Side-chain replacements in a nanobody against a DUF503 domain-containing protein

The surface that the nanobody covers on this DUF503 domain-containing protein comprises strands, adjoining loops and a short stretch of helix, with aromatic side chains beside an acidic patch. All structures and binding outcomes here are computational estimates, and none has been measured.

Target: MFELIIKAIEVQLFIFNAYSLKDKRSVVRSLIEKIKNRFNVSICETDNLSLWNKATIAIACVSNAAAHCDQIMDKVINFIDGDDRVEVTNISTIM

Starting nanobody: QVQLQESGGGLVQAGGSLRLTCALSERTDGIIALGWFRQPPGKEREFVASLSWRKGTAHYTDSVKGRFTISRDNAENTLYLQMNSLKTEDTAVYYCAAFVRDLSNPGIFYDYWGQGTQVTVSS

Predicted structure:
């Protein structure tokens, strides 16, 4: 019997130098594409904000080992934290 | 609640320098970032510079890069904007701002603003 592990987090971001929705969307889309290219996760922006310096991203991982999902999530969070365009303001577990 | 007060504005000739000062209240809990914004005559308020509280990283709008420097003094609880090589298009009311997370509900944050200081650059 294979164990099915699904982990999902919600990451809230403050975005520096975002004074149009176009600029905000450009930063968020760039970050999402970089994450998709480096990590085996499902990811999307979950919020269509009128707020120009705030974004919310949901990230999900599927594995047969909980430790594997935790390791991937830690790497993704560290990757986001290394992006100087954004500041992580909150992380919540969804699943 | 964070309170902000700007000073150091004035009239200066093009090519000159000014240093803006923003005094912060003693309460700095939850600050995400500090920033400088400006409102040119007849235009909307625009971003000038920001400073990440945790990382210390500075960000600038393109038109001020290499001329303006944002910094802070933690001992005096003060944010600065050093403005060099001033141009007439830098004429504006300058505002300092603080972006603060709600400590009880971290997904929520607030922005606090000073009253502004006028900078006028003459040719």
């Amino acid at each position: 019997m294979f164990e099915l592990i699904i982990k999902a987090i919600e990451v809230q971001l403050f975005i520096f130098n975002a004074y149009s929705l176009k600029d905000k969307r450009s930063v968020v889309r760039s970050l999402i594409e970089k994450i998709k290219n480096r990590f085996n996760v499902s990811i999307c922006e979950t919020d269509n904000l009128s707020l120009w310096n705030k974004a919310t991203i949901a990230i999900a991982c599927v594995s047969n080992a909980a430790a594997h999902c935790d390791q991937i999530m830690d790497k993704v969070i560290n990757f986001i934290d290394g992006d100087d365009r954004v500041e992580v303001t909150n992380i919540s577990t969804i699943m | 609640q964070v309170q902000l007060q700007e000073s150091g504005g004035g009239l200066v000739q093009a090519g000159g320098s000014l240093r803006l000062t923003c005094a912060l209240s003693e309460r700095t809990d939850g600050i995400i970032a500090l920033g400088w914004f400006r409102q040119p005559p007849g235009k909307e308020r625009e971003f000038v510079a920001s400073l990440s509280w945790r990382k210390g990283t500075a960000h600038y709008t393109d038109s001020v890069k290499g001329r303006f420097t944002i910094s802070r003094d933690n001992a005096e609880n003060t944010l600065y904007l050093q403005m060099n090589s001033l141009k007439t298009e830098d004429t504006a009311v300058y505002y300092c701002a603080a972006f603060v997370r709600d400590l009880s509900n971290p997904g929520i944050f607030y922005d606090y603003w000073g009253q502004g200081t006028q900078v006028t650059v003459s040719s």

Numbering is sequential along each chain, without an antibody scheme. Initially, the binder's CDR1 meets target F14, F16, E87 and T89, and CDR2 faces target F16, D81, D84 and E87. CDR3 reaches target F14, K54 and T89, while framework F47 lies against target N17 and Y19. Each trial modifies the current lead, at first the starting nanobody, and is compared with it. Replacements are always in the binder.

Trial 1 makes P106→N in CDR3, where proline only grazes target Q12, T89 and N90. Predicted binding is essentially unchanged, and proline stays. Asparagine rests against target N90, and binder T61 reaches target Y19, but neither contact appears to add much.

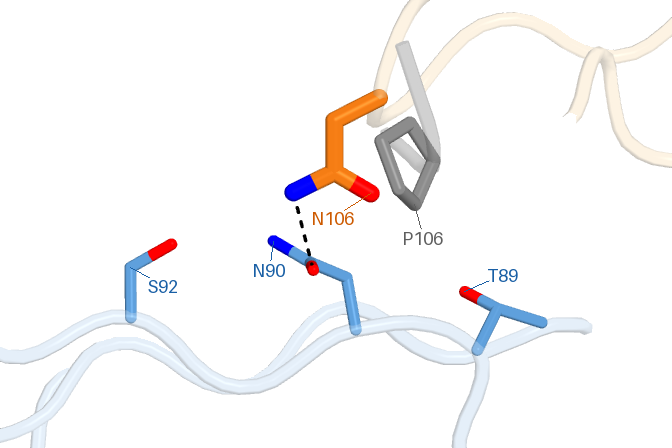
P106→N near target T89, N90 and S92, with the old side chain gray, the new one orange and target residues blue. Throughout, dashed lines are the polar contacts of just the one model drawn; the text counts only contacts that most of the models share.

Trial 2 introduces F109→W at a CDR3 position touching target F14 and K54. The variant ranks higher and becomes the current lead. Tryptophan keeps those contacts and adds target L13, N53 and T89, so its larger ring probably covers surface that phenylalanine leaves open.

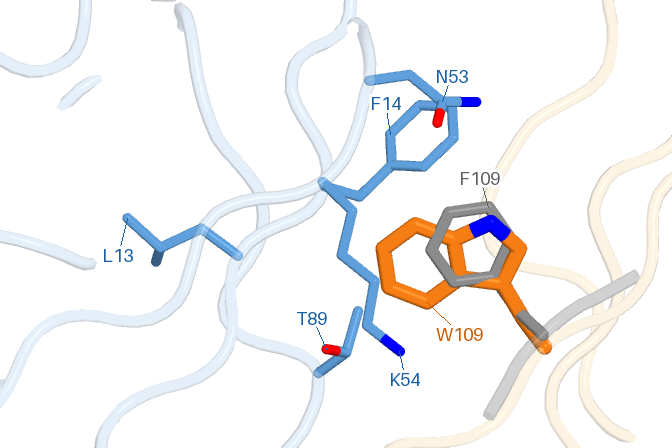
F109→W with target L13, F14, N53, K54 and T89.

Trial 3 tests F99→Y in CDR3, whose phenylalanine lies against target F14. It comes out behind in the prediction and is set aside. The ring still meets target F14, but contacts shift elsewhere, and binder K55 loses a salt bridge to target D84. Accommodating the hydroxyl may disturb the fit in this setting.

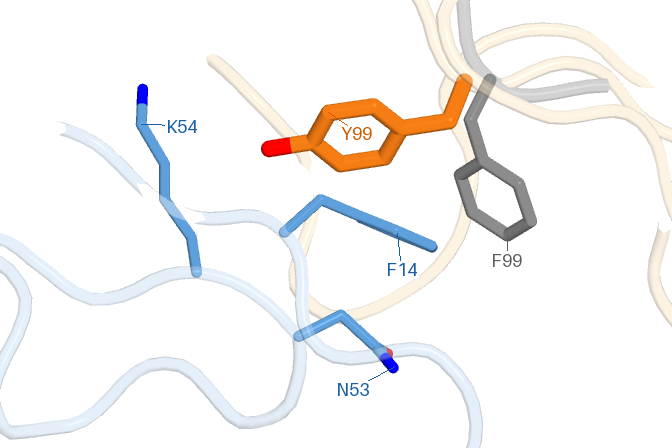
F99→Y beside target F14, N53 and K54.

Trial 4 makes P106→E, replacing a proline that touches target N90 in the current lead. Predicted binding is reduced, so proline remains. Glutamate finds no stable partner, and binder W109 loses target L13 and N53. Since asparagine was tolerated, the charge or longer side chain is a likelier cause than removing proline.

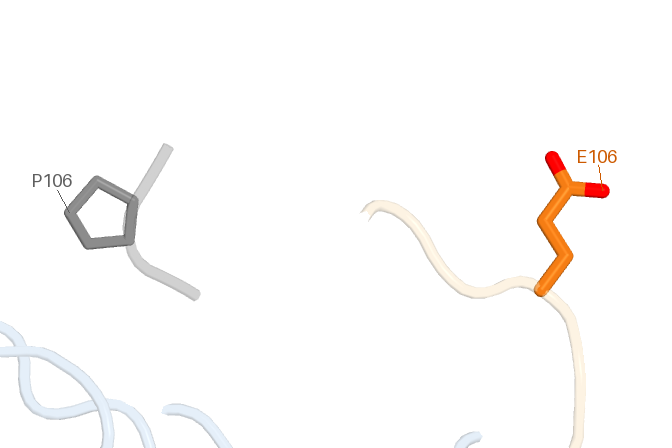
P106→E, with the old binder overlaid on the new pose and no target residue near enough to draw.

Trial 5 pairs S50→I and T57→I in CDR2. The serine hydrogen-bonds to the backbone of target F16, and the threonine touches target D84. The pair ranks higher and is carried forward. I50 now lies against target F14 and F16, while I57 stays on target D84. Burying aromatic surface plausibly outweighs the lost hydrogen bond, although neither replacement is tested alone.

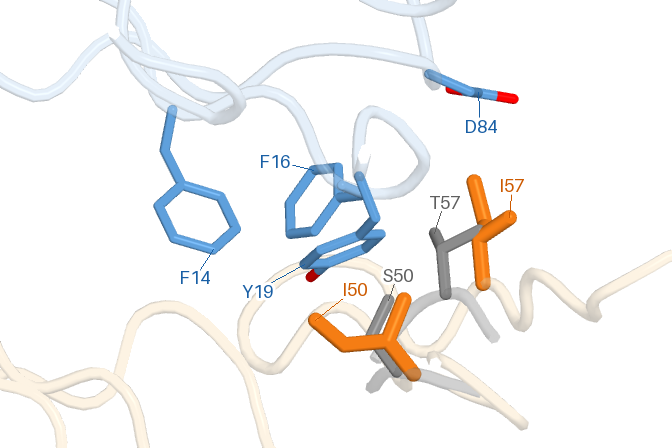
S50→I and T57→I with target F14, F16, Y19 and D84.

Trial 6 makes H59→N in CDR2, where histidine touches target F16 and N17 and hydrogen-bonds to the backbone of target D84. This design ranks lower and is dropped. Asparagine retains only target N17, suggesting that the histidine ring is better shaped to combine packing with hydrogen bonding.

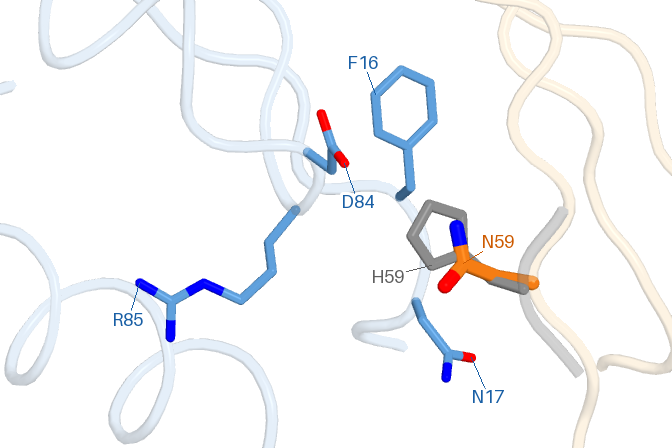
H59→N near target F16, N17, D84 and R85.

Trial 7 introduces R101→Y in CDR3, replacing an arginine salt-bridged to target E87. Predicted binding is about the same, and the current lead stands. Tyrosine hydrogen-bonds to target E87 and rests on target T89, which binder I32 no longer touches. These gains and losses may roughly cancel.

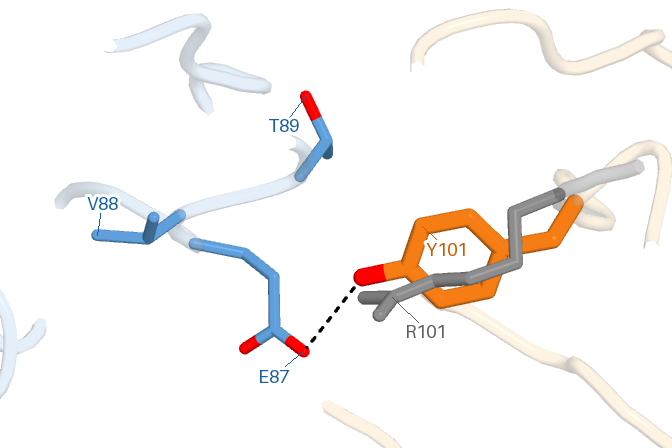
R101→Y beside target E87, V88 and T89.

Trial 8 combines R54→Y in CDR2 with G107→L in CDR3. The arginine forms salt bridges with target D81 and E87, and the glycine backbone hydrogen-bonds to target K54. The variant ranks far lower and is discarded. L107 keeps that bond and reaches target N90, but Y54 only brushes target E87, and binder K55 and R101 also lose their salt bridges. Weaker charge pairing is a likely cause, though the leucine may contribute.

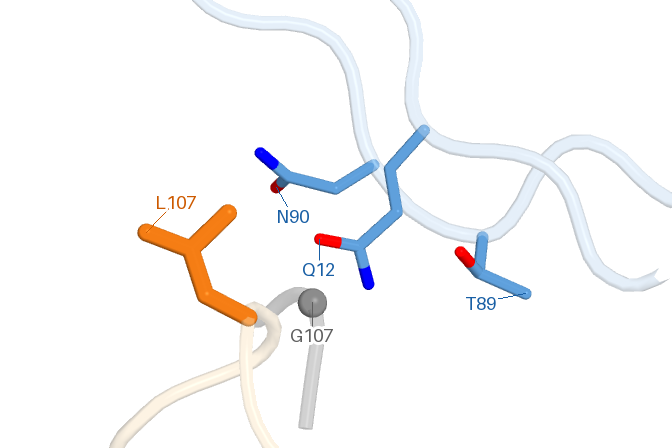
G107→L near target Q12, T89 and N90.

Trial 9 applies F99→Y and R101→Y together, at residues that respectively touch target F14 and pair with target E87. Predicted binding is improved, making this the current lead. Y99 stays on target F14 and Y101 rests on target T89, while binder I32 loses target T89 and binder G107 loses its hydrogen bond. These contacts do not explain the gain. Neither replacement helped alone, so the tyrosines may cooperate, or Y99 may benefit from the isoleucines added since trial 3.

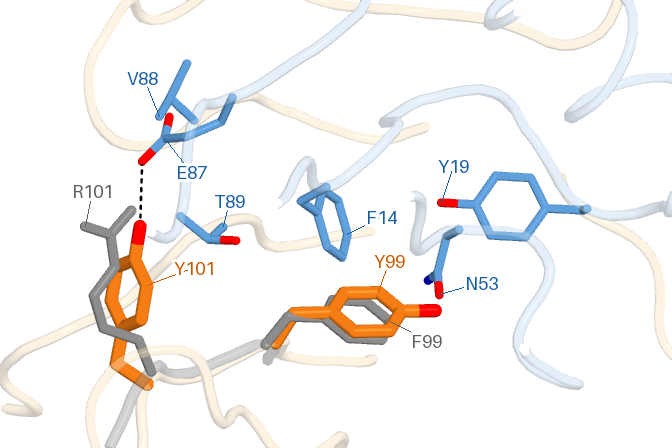
F99→Y and R101→Y with target F14, Y19, N53, E87, V88 and T89.

Trial 10 makes S52→D in CDR2 and Y99→K, at positions against target F16 and F14, respectively. The design falls far behind in the prediction and is not kept. No reliable binding arrangement emerges, so its contacts are unknown. Either new charge could be costly to bury against an aromatic ring.

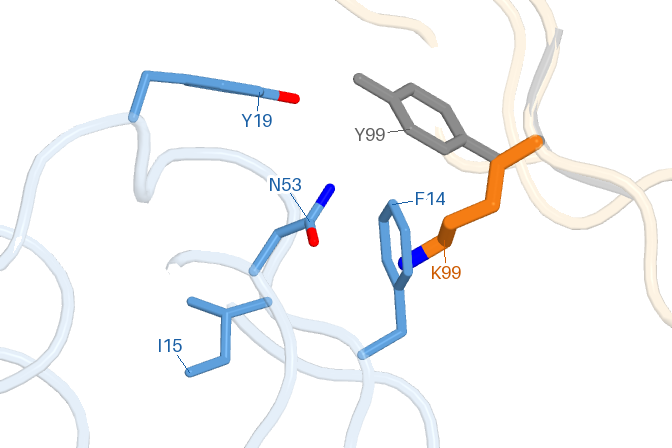
Y99→K, with the variant overlaid on the earlier pose, near target F14, I15, Y19 and N53.

Trial 11 shortens a CDR1 residue touching target F14 and E87, with I32→V. Predicted binding is sharply reduced, and isoleucine is retained. Valine keeps target F14 but loses E87, and the salt bridge from binder K55 to target D84 disappears. The missing carbon may help seat the binder against the acidic patch.

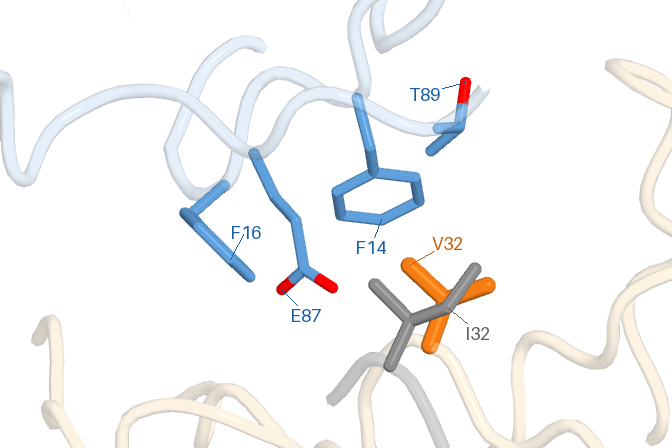
I32→V with target F14, F16, E87 and T89.

Trial 12 joins T28→N, at a CDR1 position without lasting target contact, to I50→S, at a position against target F14 and F16. It ranks far lower, leaving the current lead in place. The binder cannot be placed with confidence. Losing hydrophobic contact is a plausible cause, but earlier designs tolerated S50, and T28→N may also matter.

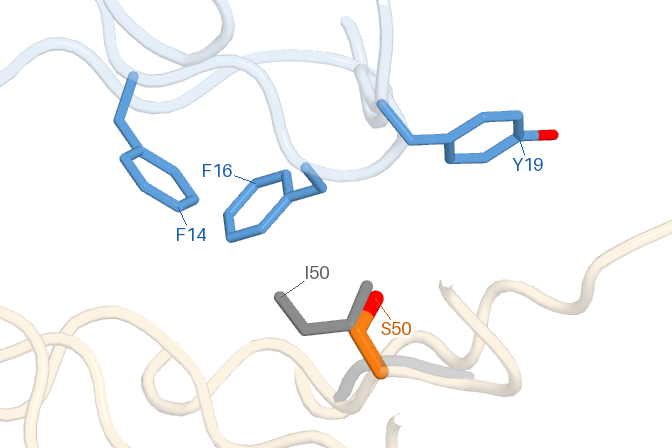
I50→S near target F14, F16 and Y19.

Trial 13 tests I50→F with P106→M. The isoleucine touches target F14 and F16, while the proline skims target N90. Predicted binding is greatly reduced, and neither is adopted. F50 meets the same rings, and M106 makes only slight contact. Binder F37 loses target Y19, binder H59 loses target N17, and binder K55 loses its salt bridge. The bulkier ring may displace its neighbours, though its effect is not isolated.

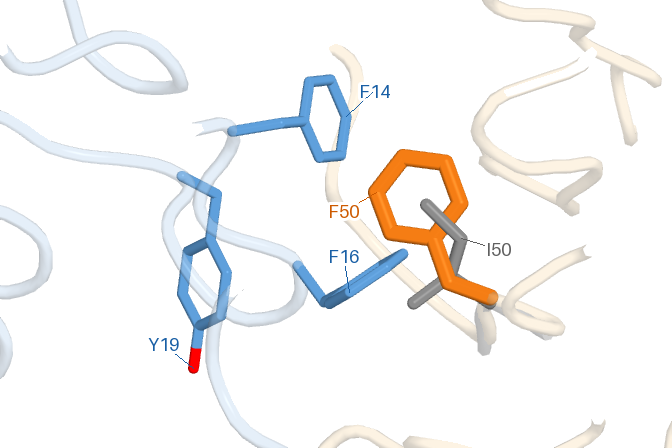
I50→F beside target F14, F16 and Y19.

Trial 14 combines I50→L and Y99→T, where both old residues touch target F14 and the isoleucine also touches target F16. The pair comes out far behind in the prediction and is dropped. L50 keeps both contacts, but T99 hardly reaches target F14. Binder F47 loses target N17, and binder H59 loses its hydrogen bond. Threonine may be too small, and leucine's different branching could also interfere.

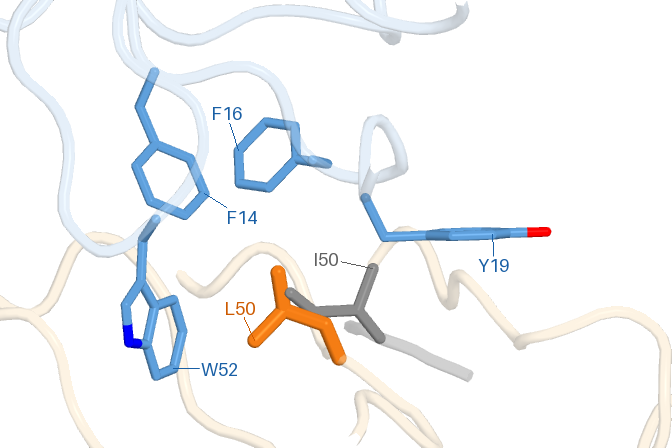
I50→L with target F14, F16, Y19 and W52.

Trial 15 makes H59→K and Y99→V. The histidine engages target F16, N17 and the D84 backbone, and the tyrosine touches target F14. The variant ranks much lower and is discarded. It yields no dependable model of the complex, perhaps because both replacements remove rings that fit the aromatic surface.

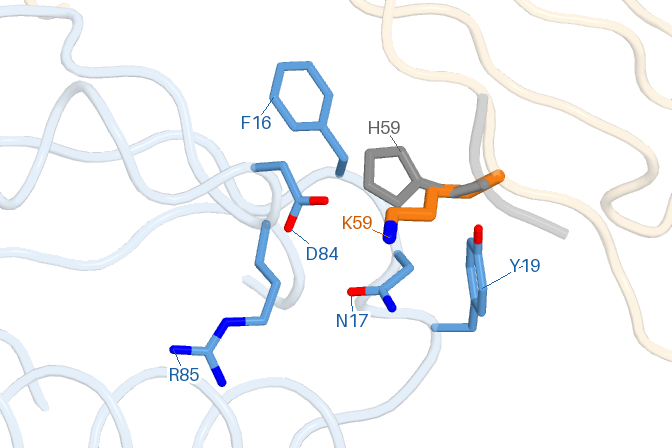
H59→K near target F16, N17, Y19, D84 and R85.

Trial 16 pairs I57→V and Y101→E, at residues against target D84 and T89, respectively. Predicted binding is reduced, so the current lead is kept. V57 still touches target D84, but E101 only grazes target T89, and added contacts from binder P106, G107 and W109 apparently do not compensate. Repulsion from target E87 is plausible, although the shorter valine may share the cost.

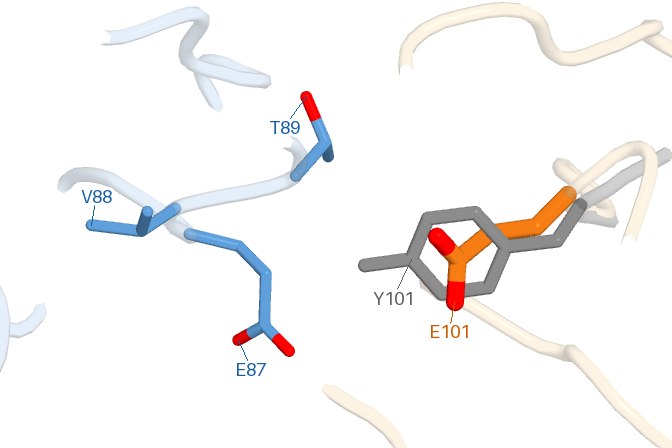
Y101→E beside target E87, V88 and T89.

The best design overall is that of trial 9, carrying S50→I, T57→I, F99→Y, R101→Y and F109→W. It ranks far higher than the start, with moderate confidence in its predicted interface.

Final nanobody: QVQLQESGGGLVQAGGSLRLTCALSERTDGIIALGWFRQPPGKEREFVAILSWRKGIAHYTDSVKGRFTISRDNAENTLYLQMNSLKTEDTAVYYCAAYVYDLSNPGIWYDYWGQGTQVTVSS

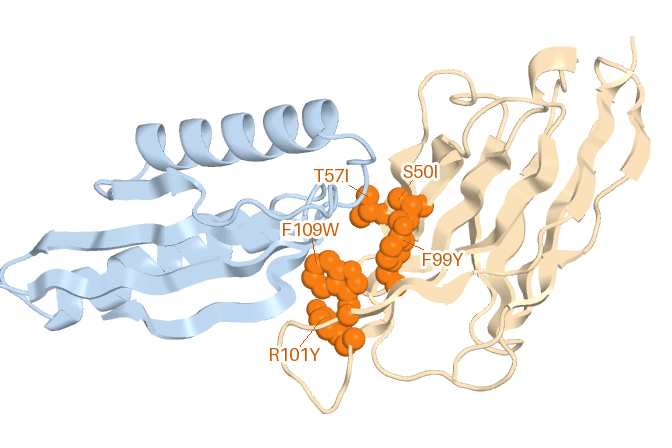
The final complex, with the target pale blue, the binder pale orange and side chains that differ from the start shown as orange spheres.

The predictions favor close hydrophobic and aromatic cover of target F14 and F16. In the binder, this means isoleucine at 32, tryptophan at 109, an aromatic ring at 99 and isoleucine at 50, the last supported jointly with I57. Framework F37 and F47 extend the cover to target Y19. At the acidic patch of target D81, D84 and E87, the favored design keeps positive R54 and K55, with H59 bonding to the target D84 backbone. Tyrosines at binder 99 and 101 are favored as a pair.

The predictions argue against shortening binder I32, exchanging H59 for asparagine or placing glutamate at 106. With less certainty, because the replacements came in pairs, they also disfavor removing binder R54, putting serine, leucine or phenylalanine at 50, losing the ring at 99, and adding negative charge at 52 or 101.